A glycine sits in the middle of this helical binding site, leaving an opening where its neighbours have side chains. Around it lie greasy residues, small polar ones and a pair of histidines. The target is the lactose-specific IIa component of the PTS system from Bacillota, and the binder is a nanobody. All structures and outcomes here are computer predictions, not measurements.

Target sequence: MTKEDVQMLAFQMISLAGNAMDCFYNSLLEKQQGNQQQSDELFEEGEKNLNECHQIQTNLIQEETRGGELPYSLIMTHAQDHFTNALNWKMMVKLLMNDKT

Starting nanobody: QVQLQESGGGLVQPGGSLRLSCAASGFTSEYTPFSWVRQAPGEGREWVSYIFSYFGLTYYADSVKGRFTIARDNVKNTLYLLMDSLKSDDTAVYYCARHRYFVRDPPDLSGIDVWGQGTQVTVSS

In silico complex, binder last:
Amino acid sequence: MTKEDVQMLAFQMISLAGNAMDCFYNSLLEKQQGNQQQSDELFEEGEKNLNECHQIQTNLIQEETRGGELPYSLIMTHAQDHFTNALNWKMMVKLLMNDKT
Amino acid sequence: QVQLQESGGGLVQPGGSLRLSCAASGFTSEYTPFSWVRQAPGEGREWVSYIFSYFGLTYYADSVKGRFTIARDNVKNTLYLLMDSLKSDDTAVYYCARHRYFVRDPPDLSGIDVWGQGTQVTVSS
């Protein structure tokens, strides 16, 4: 892969993971305001975006494990941070939402 | 639900300037890219400009490069298109549009999930 290709995938991952984080955060806010349907819709949107981001990461890991060259990019490092943060937000929000009936 | 409403269109002479605004209501994110897209009479939709605010990345169609400027105010939740040096072939309905996620330049319009109603720009000779 070229460095430009890695940077484009990194921008896409940041966009997807960032949107997922915002979705999970706002899902919790809607639930706390009694807006359960809006909360559920936001959580599902967050999951969709996170799953698409995860697919990009999985494809990159598979490329590397096949012996492919992945040029270093600081933007990709930043994208991995966003992905991890989005995973953490999903788990935290899911725990908080499932803590009550 | 996100809704987009354009304003600022009008009639202007060649060489004139206009500023279009697009107000967004509902949830938006700086991670969500936005475009301006135009449609001239009897023509298909033509992508004009794109912004990904998180990194401050902006892109322009060759036909408007150097004349148009896209900007976004995340506090006011408003997208702008500053149009300078207007030409008669800039006459079109201008739409603002939200993309689900970052896409390559030039953006594929199939990834747009919200469209505004449009604002008419007319450049009369």

Numbering runs sequentially along each chain, without an antibody scheme. In CDR1, binder Y31 lies over that glycine, target G18. CDR2 covers target F11, I14, H78 and H82, while CDR3 stretches from target M8 to E52. Each step edits the template, the best design so far.

We begin with Y31->R, F52->Y, Y54->H and R104->Q, and the predicted effect is strongly negative. In the template, both tyrosines touch target I14 and hydrogen-bond to H82, while binder F52 meets target S15 and binder R104 meets target M8. The variant has no reliable placement, and no single edit can be blamed.

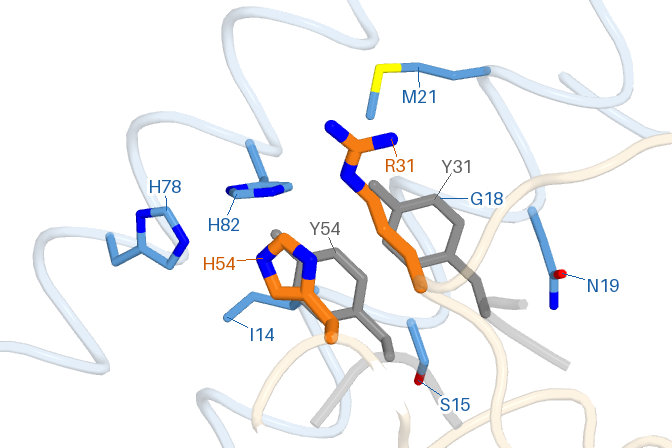
Y31->R and Y54->H near target I14, G18, H78 and H82, with old side chains gray, new ones orange and target residues blue. Dashes in these pictures mark polar contacts in a single prediction; the description keeps to bonds found in a majority of the models.

With R100->N, the modelled interface is essentially unchanged. The CDR3 arginine makes a salt bridge to target E52 and hydrogen bonds to N19 and N49, whereas asparagine only grazes N19. Relief from the like charge of target K48 may offset those losses. The template keeps arginine.

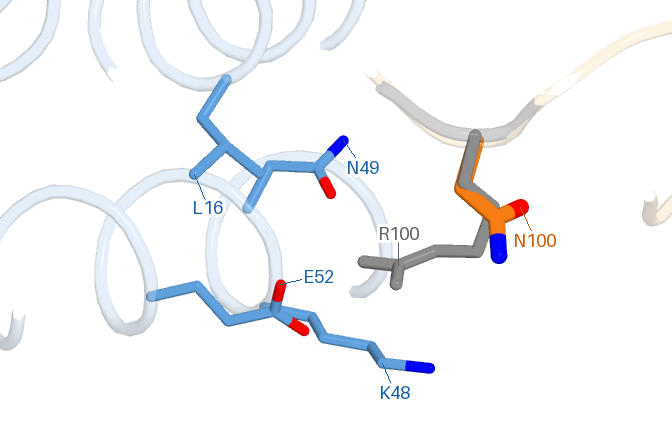
R100->N beside target K48, N49 and E52.

F52->T makes the nanobody far less likely to bind, by the model. The CDR2 phenylalanine rests against target S15, and with threonine the complex no longer settles into a dependable arrangement. The ring may fill space or brace nearby loops in a way a small side chain cannot.

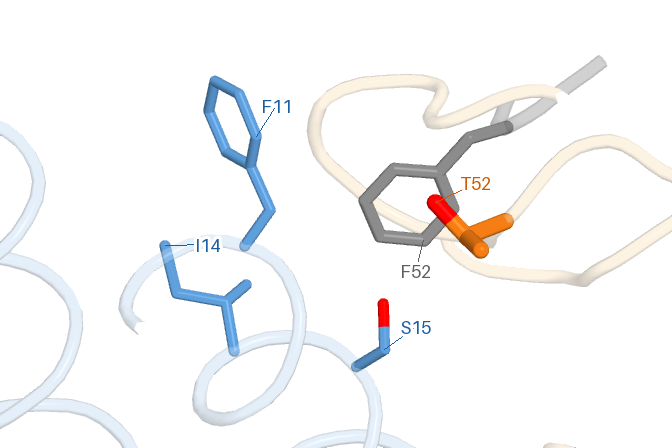
F52->T beside target F11, I14 and S15.

The next step combines S29->V, Y31->D, F55->Y and L57->I, and the modelled interface deteriorates sharply. Valine cannot make serine's side-chain hydrogen bond to target D22, and aspartate puts a charge where a ring covered target I14 and G18. Binder F55 and L57 both touched target F11. The new placement is uncertain, so any of these edits could contribute.

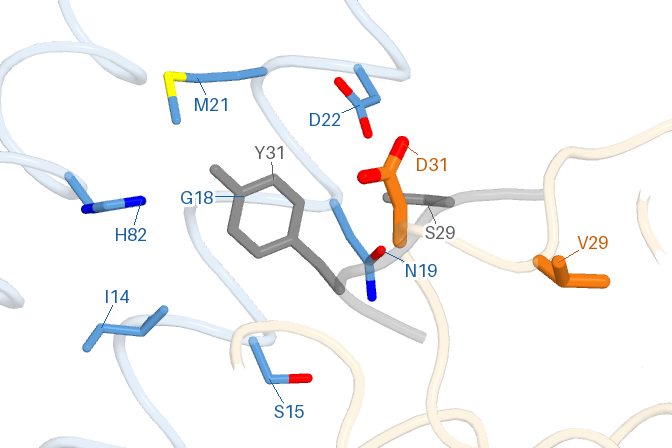
Y31->D and S29->V, laid onto the template's pose, near target I14, G18, D22 and H82.

F52->V has a strongly negative predicted effect. As with threonine, removing the ring from target S15 leaves no convincing binding mode. Valine is nonpolar, so greasiness alone seems insufficient, and size or flatness probably matters.

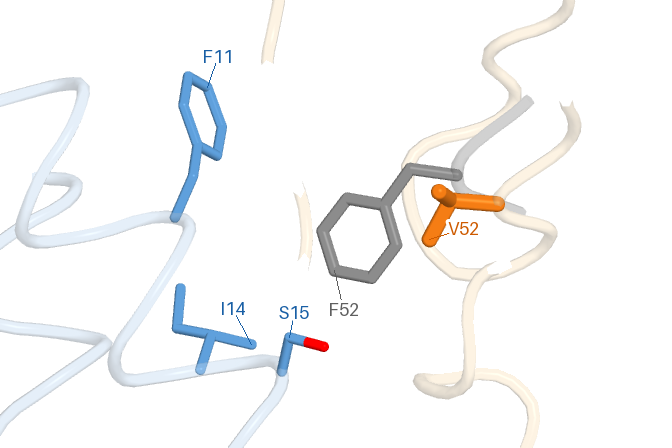
F52->V next to target F11, I14 and S15.

With F27->Y, the modelled interface improves. The CDR1 phenylalanine lay against target D22 and N26. Tyrosine keeps N26, reaches target L42 and E30, and hydrogen-bonds to that glutamate. A hydroxyl plausibly suits this polar edge of the site, and Y27 joins the template.

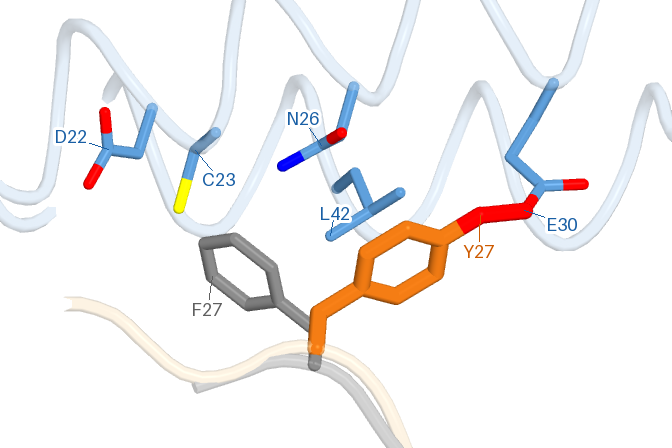
F27->Y among target D22, N26, E30 and L42.

After Y31->L, the design is less likely to bind, by the model. Leucine still touches target G18 and H82, but gives up packing against I14, S15 and N19, along with the hydrogen bonds to S15 and H82. Binder Y27 also loses its bond to target E30. Leucine appears to cover too little of the opening.

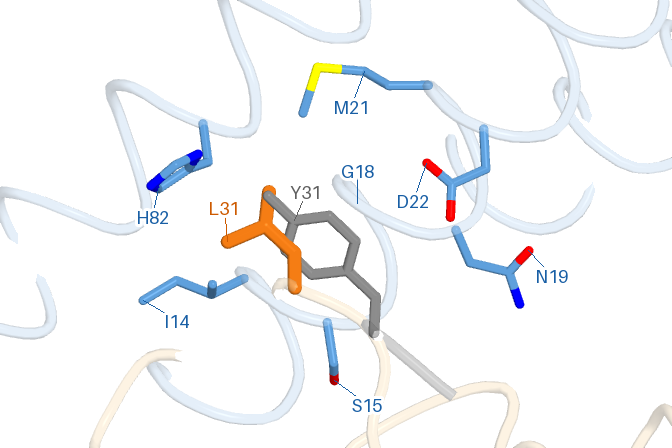
Y31->L over target S15, G18, N19 and H82.

Y101->F is neutral in its predicted effect. Either ring lies against target Q12 and L16, which suggests that the hydroxyl adds little at this CDR3 position. The template keeps tyrosine.

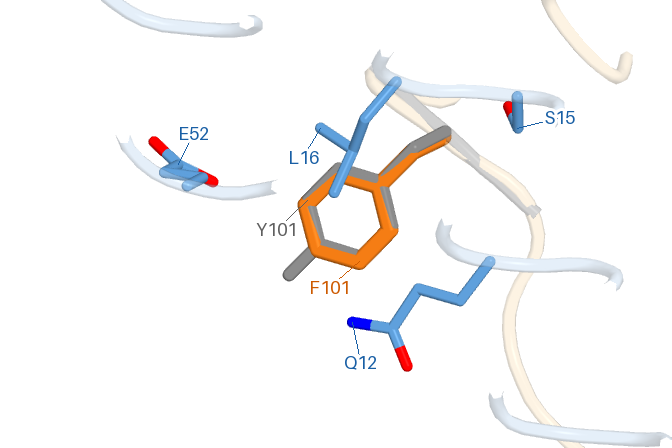
Y101->F beside target Q12 and L16.

Under Y54->W, R98->S, R100->L and F102->H, the modelled interface deteriorates badly. The old binder residues included Y54, bonded to both target histidines, R100, paired with target E52, and F102, nestled against target M8, F11 and Q12. Binder R98 only brushed target E45. The variant cannot be placed with confidence, and the causes cannot be separated.

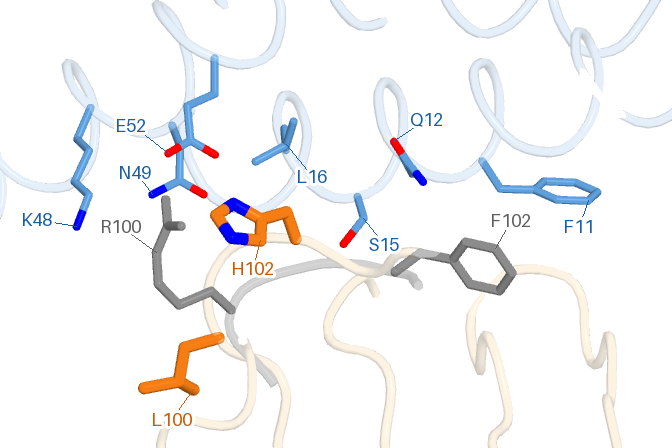
R100->L and F102->H near target F11, Q12, K48 and E52.

L57->F leaves the design about as likely to bind, by the model. Both side chains touch target F11 from CDR2, and the larger ring finds no additional partner. Leucine seems sufficient and stays.

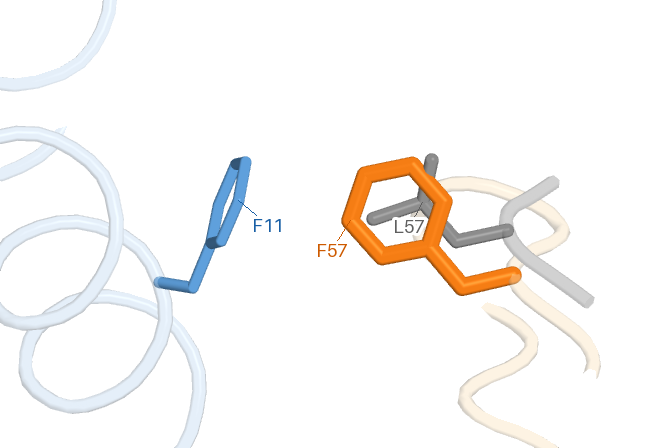
L57->F beside target F11.

For Y101->L, the predicted effect is strongly negative. Leucine still meets target Q12 and L16, so its own contacts do not explain the drop. Elsewhere, binder R100 loses its hydrogen bond to target N49 and binder Y31 leaves target N19, although other hydrogen bonds appear. Since phenylalanine is tolerated, a flat ring may help seat the loops.

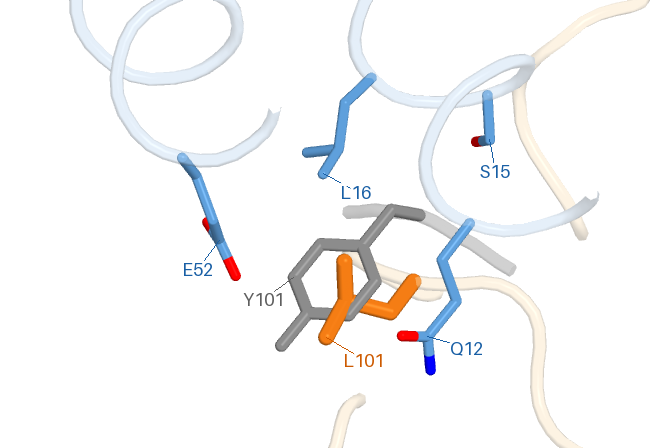
Y101->L next to target Q12 and L16.

Y27->F, L57->I, Y101->L and P107->A together make the design much less likely to bind, by the model. Binder position 27 loses its bond to target E30, isoleucine keeps target F11, and position 107 has no lasting contact either way. Y101->L is the leading suspect, given its effect alone and the same lost contacts to target N19 and N49.

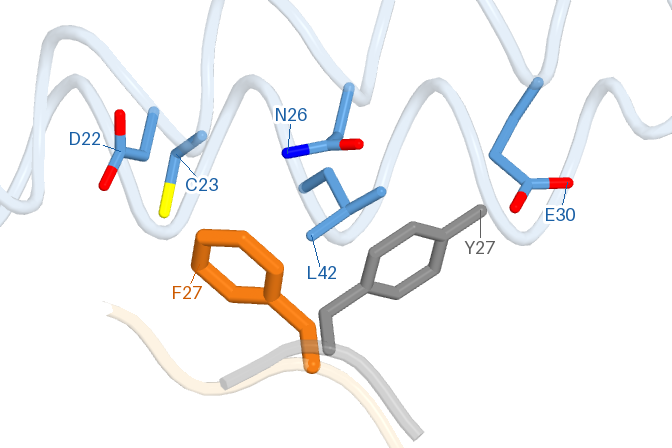
Y27->F among target D22, N26, E30 and L42.

Next come T32->V, Y54->F, Y101->F and F102->L, with a large negative predicted effect. The edits remove a hydroxyl beside target N19, the hydroxyl facing target H78 and H82, and the ring against target M8 and F11. No trustworthy pose remains. Y101->F was harmless alone, which points to the other edits or their combination.

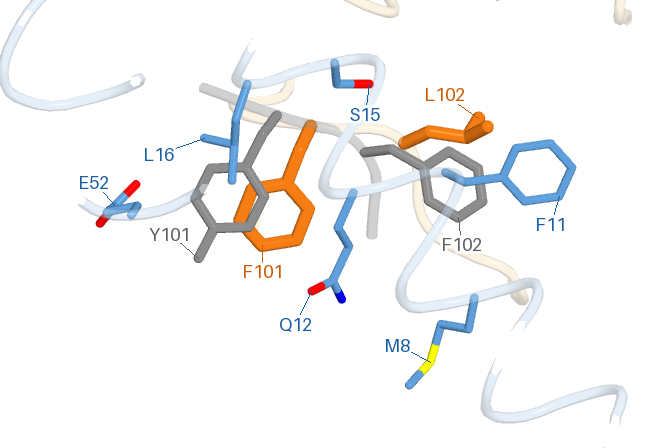
F102->L and Y101->F near target M8, F11, Q12 and L16.

T32->Q has a positive predicted effect. Both residues touch target N19, and the longer amide may fit that polar neighbour better, though the contacts give no clear reason. Binder Y27 shifts toward target D22 and away from E30 and L42, so its bond to the glutamate appears dispensable. Q32 enters the template.

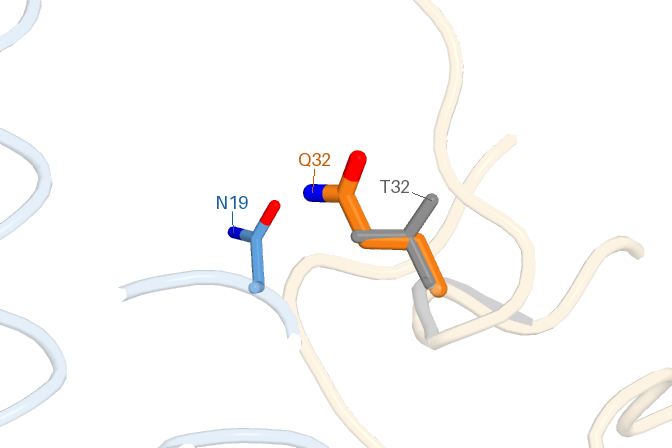
T32->Q beside target N19.

With F102->Y, the modelled interface holds level. Tyrosine keeps target F11 and Q12 and the backbone hydrogen bond to S15, losing M8 but adding a backbone bond to Q12. The trade looks even, and phenylalanine stays.

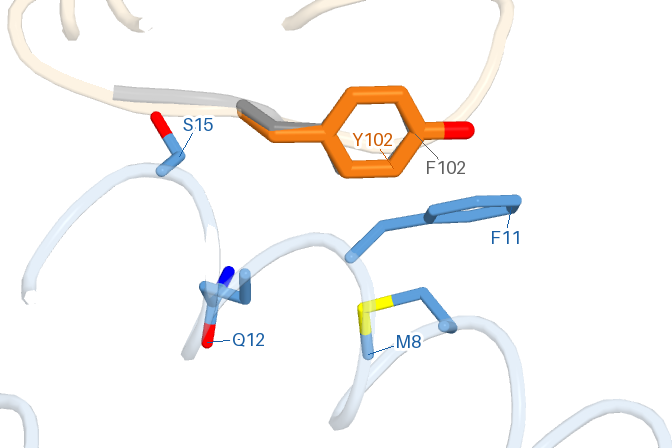
F102->Y among target M8, F11, Q12 and S15.

The binder edits E30->I, F55->L, Y101->F and P107->A make the design more likely to bind, by the model. The old glutamate had no stable contact, while isoleucine skims target D22, so removing a negative charge near that aspartate may help. Leucine keeps target F11 but loses I14, phenylalanine keeps target Q12 and L16, and position 107 still has no regular partner. The credit cannot be divided, and all four enter the template.

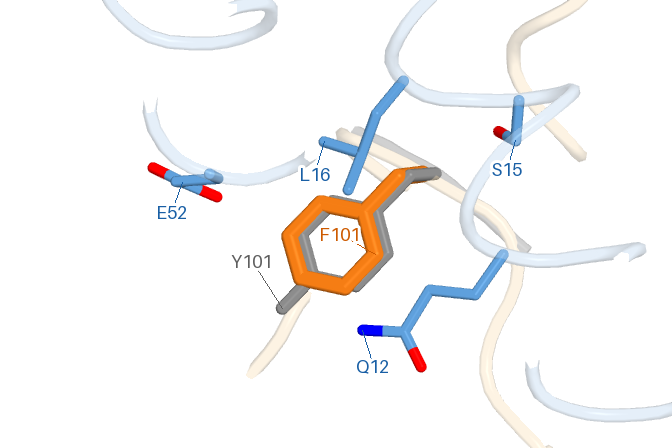
Y101->F alongside target Q12, S15 and L16.

With Y31->K, the modelled interface deteriorates severely. Lysine keeps hydrogen bonds to target S15 and H82 and still touches G18, but loses the ring's packing against I14, S15, N19 and D22. Those bonds apparently cannot replace broad coverage, and confining a charge here may add a cost.

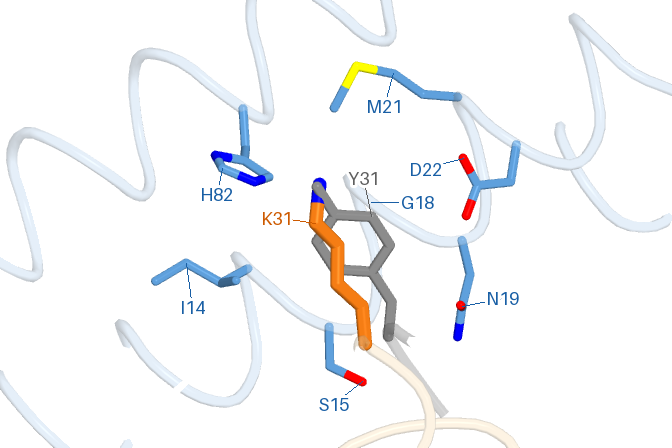
Y31->K over target I14, S15, G18, D22 and H82.

The best design overall carries F27->Y, E30->I, T32->Q, F55->L, Y101->F and P107->A. By the model, it is far more likely to bind than the starting nanobody, and its interface is confidently placed.

Final nanobody: QVQLQESGGGLVQPGGSLRLSCAASGYTSIYQPFSWVRQAPGEGREWVSYIFSYLGLTYYADSVKGRFTIARDNVKNTLYLLMDSLKSDDTAVYYCARHRFFVRDPADLSGIDVWGQGTQVTVSS

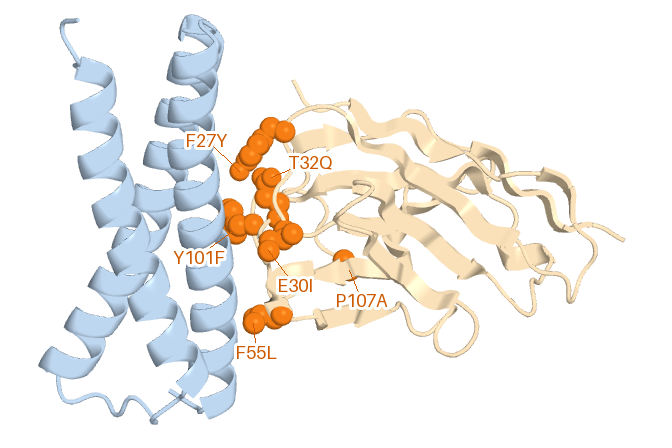
The final complex, with the target pale blue, the binder pale orange and side chains that differ from the start as orange spheres.

For this target, the predictions favor aromatic rings laid along the helix from M8 to N19. The clearest cases are binder Y31 over target G18 and H82, binder F52 against target S15, and either phenylalanine or tyrosine at binder 101 against target Q12 and L16. Binder 102 accepts either ring beside target F11. Binder Y54 bonds to both target histidines, though its importance is never tested alone.

Around that core, the predictions favor tyrosine at binder 27 and glutamine at 32, facing the target's polar stretch from N19 to N26. Leucine or phenylalanine serves at binder 55 and 57, and the salt bridge from binder 100 seems optional. The edits to avoid, by the model, are those that remove a central ring: small branched residues at 52, leucine at 101, and leucine or lysine at 31.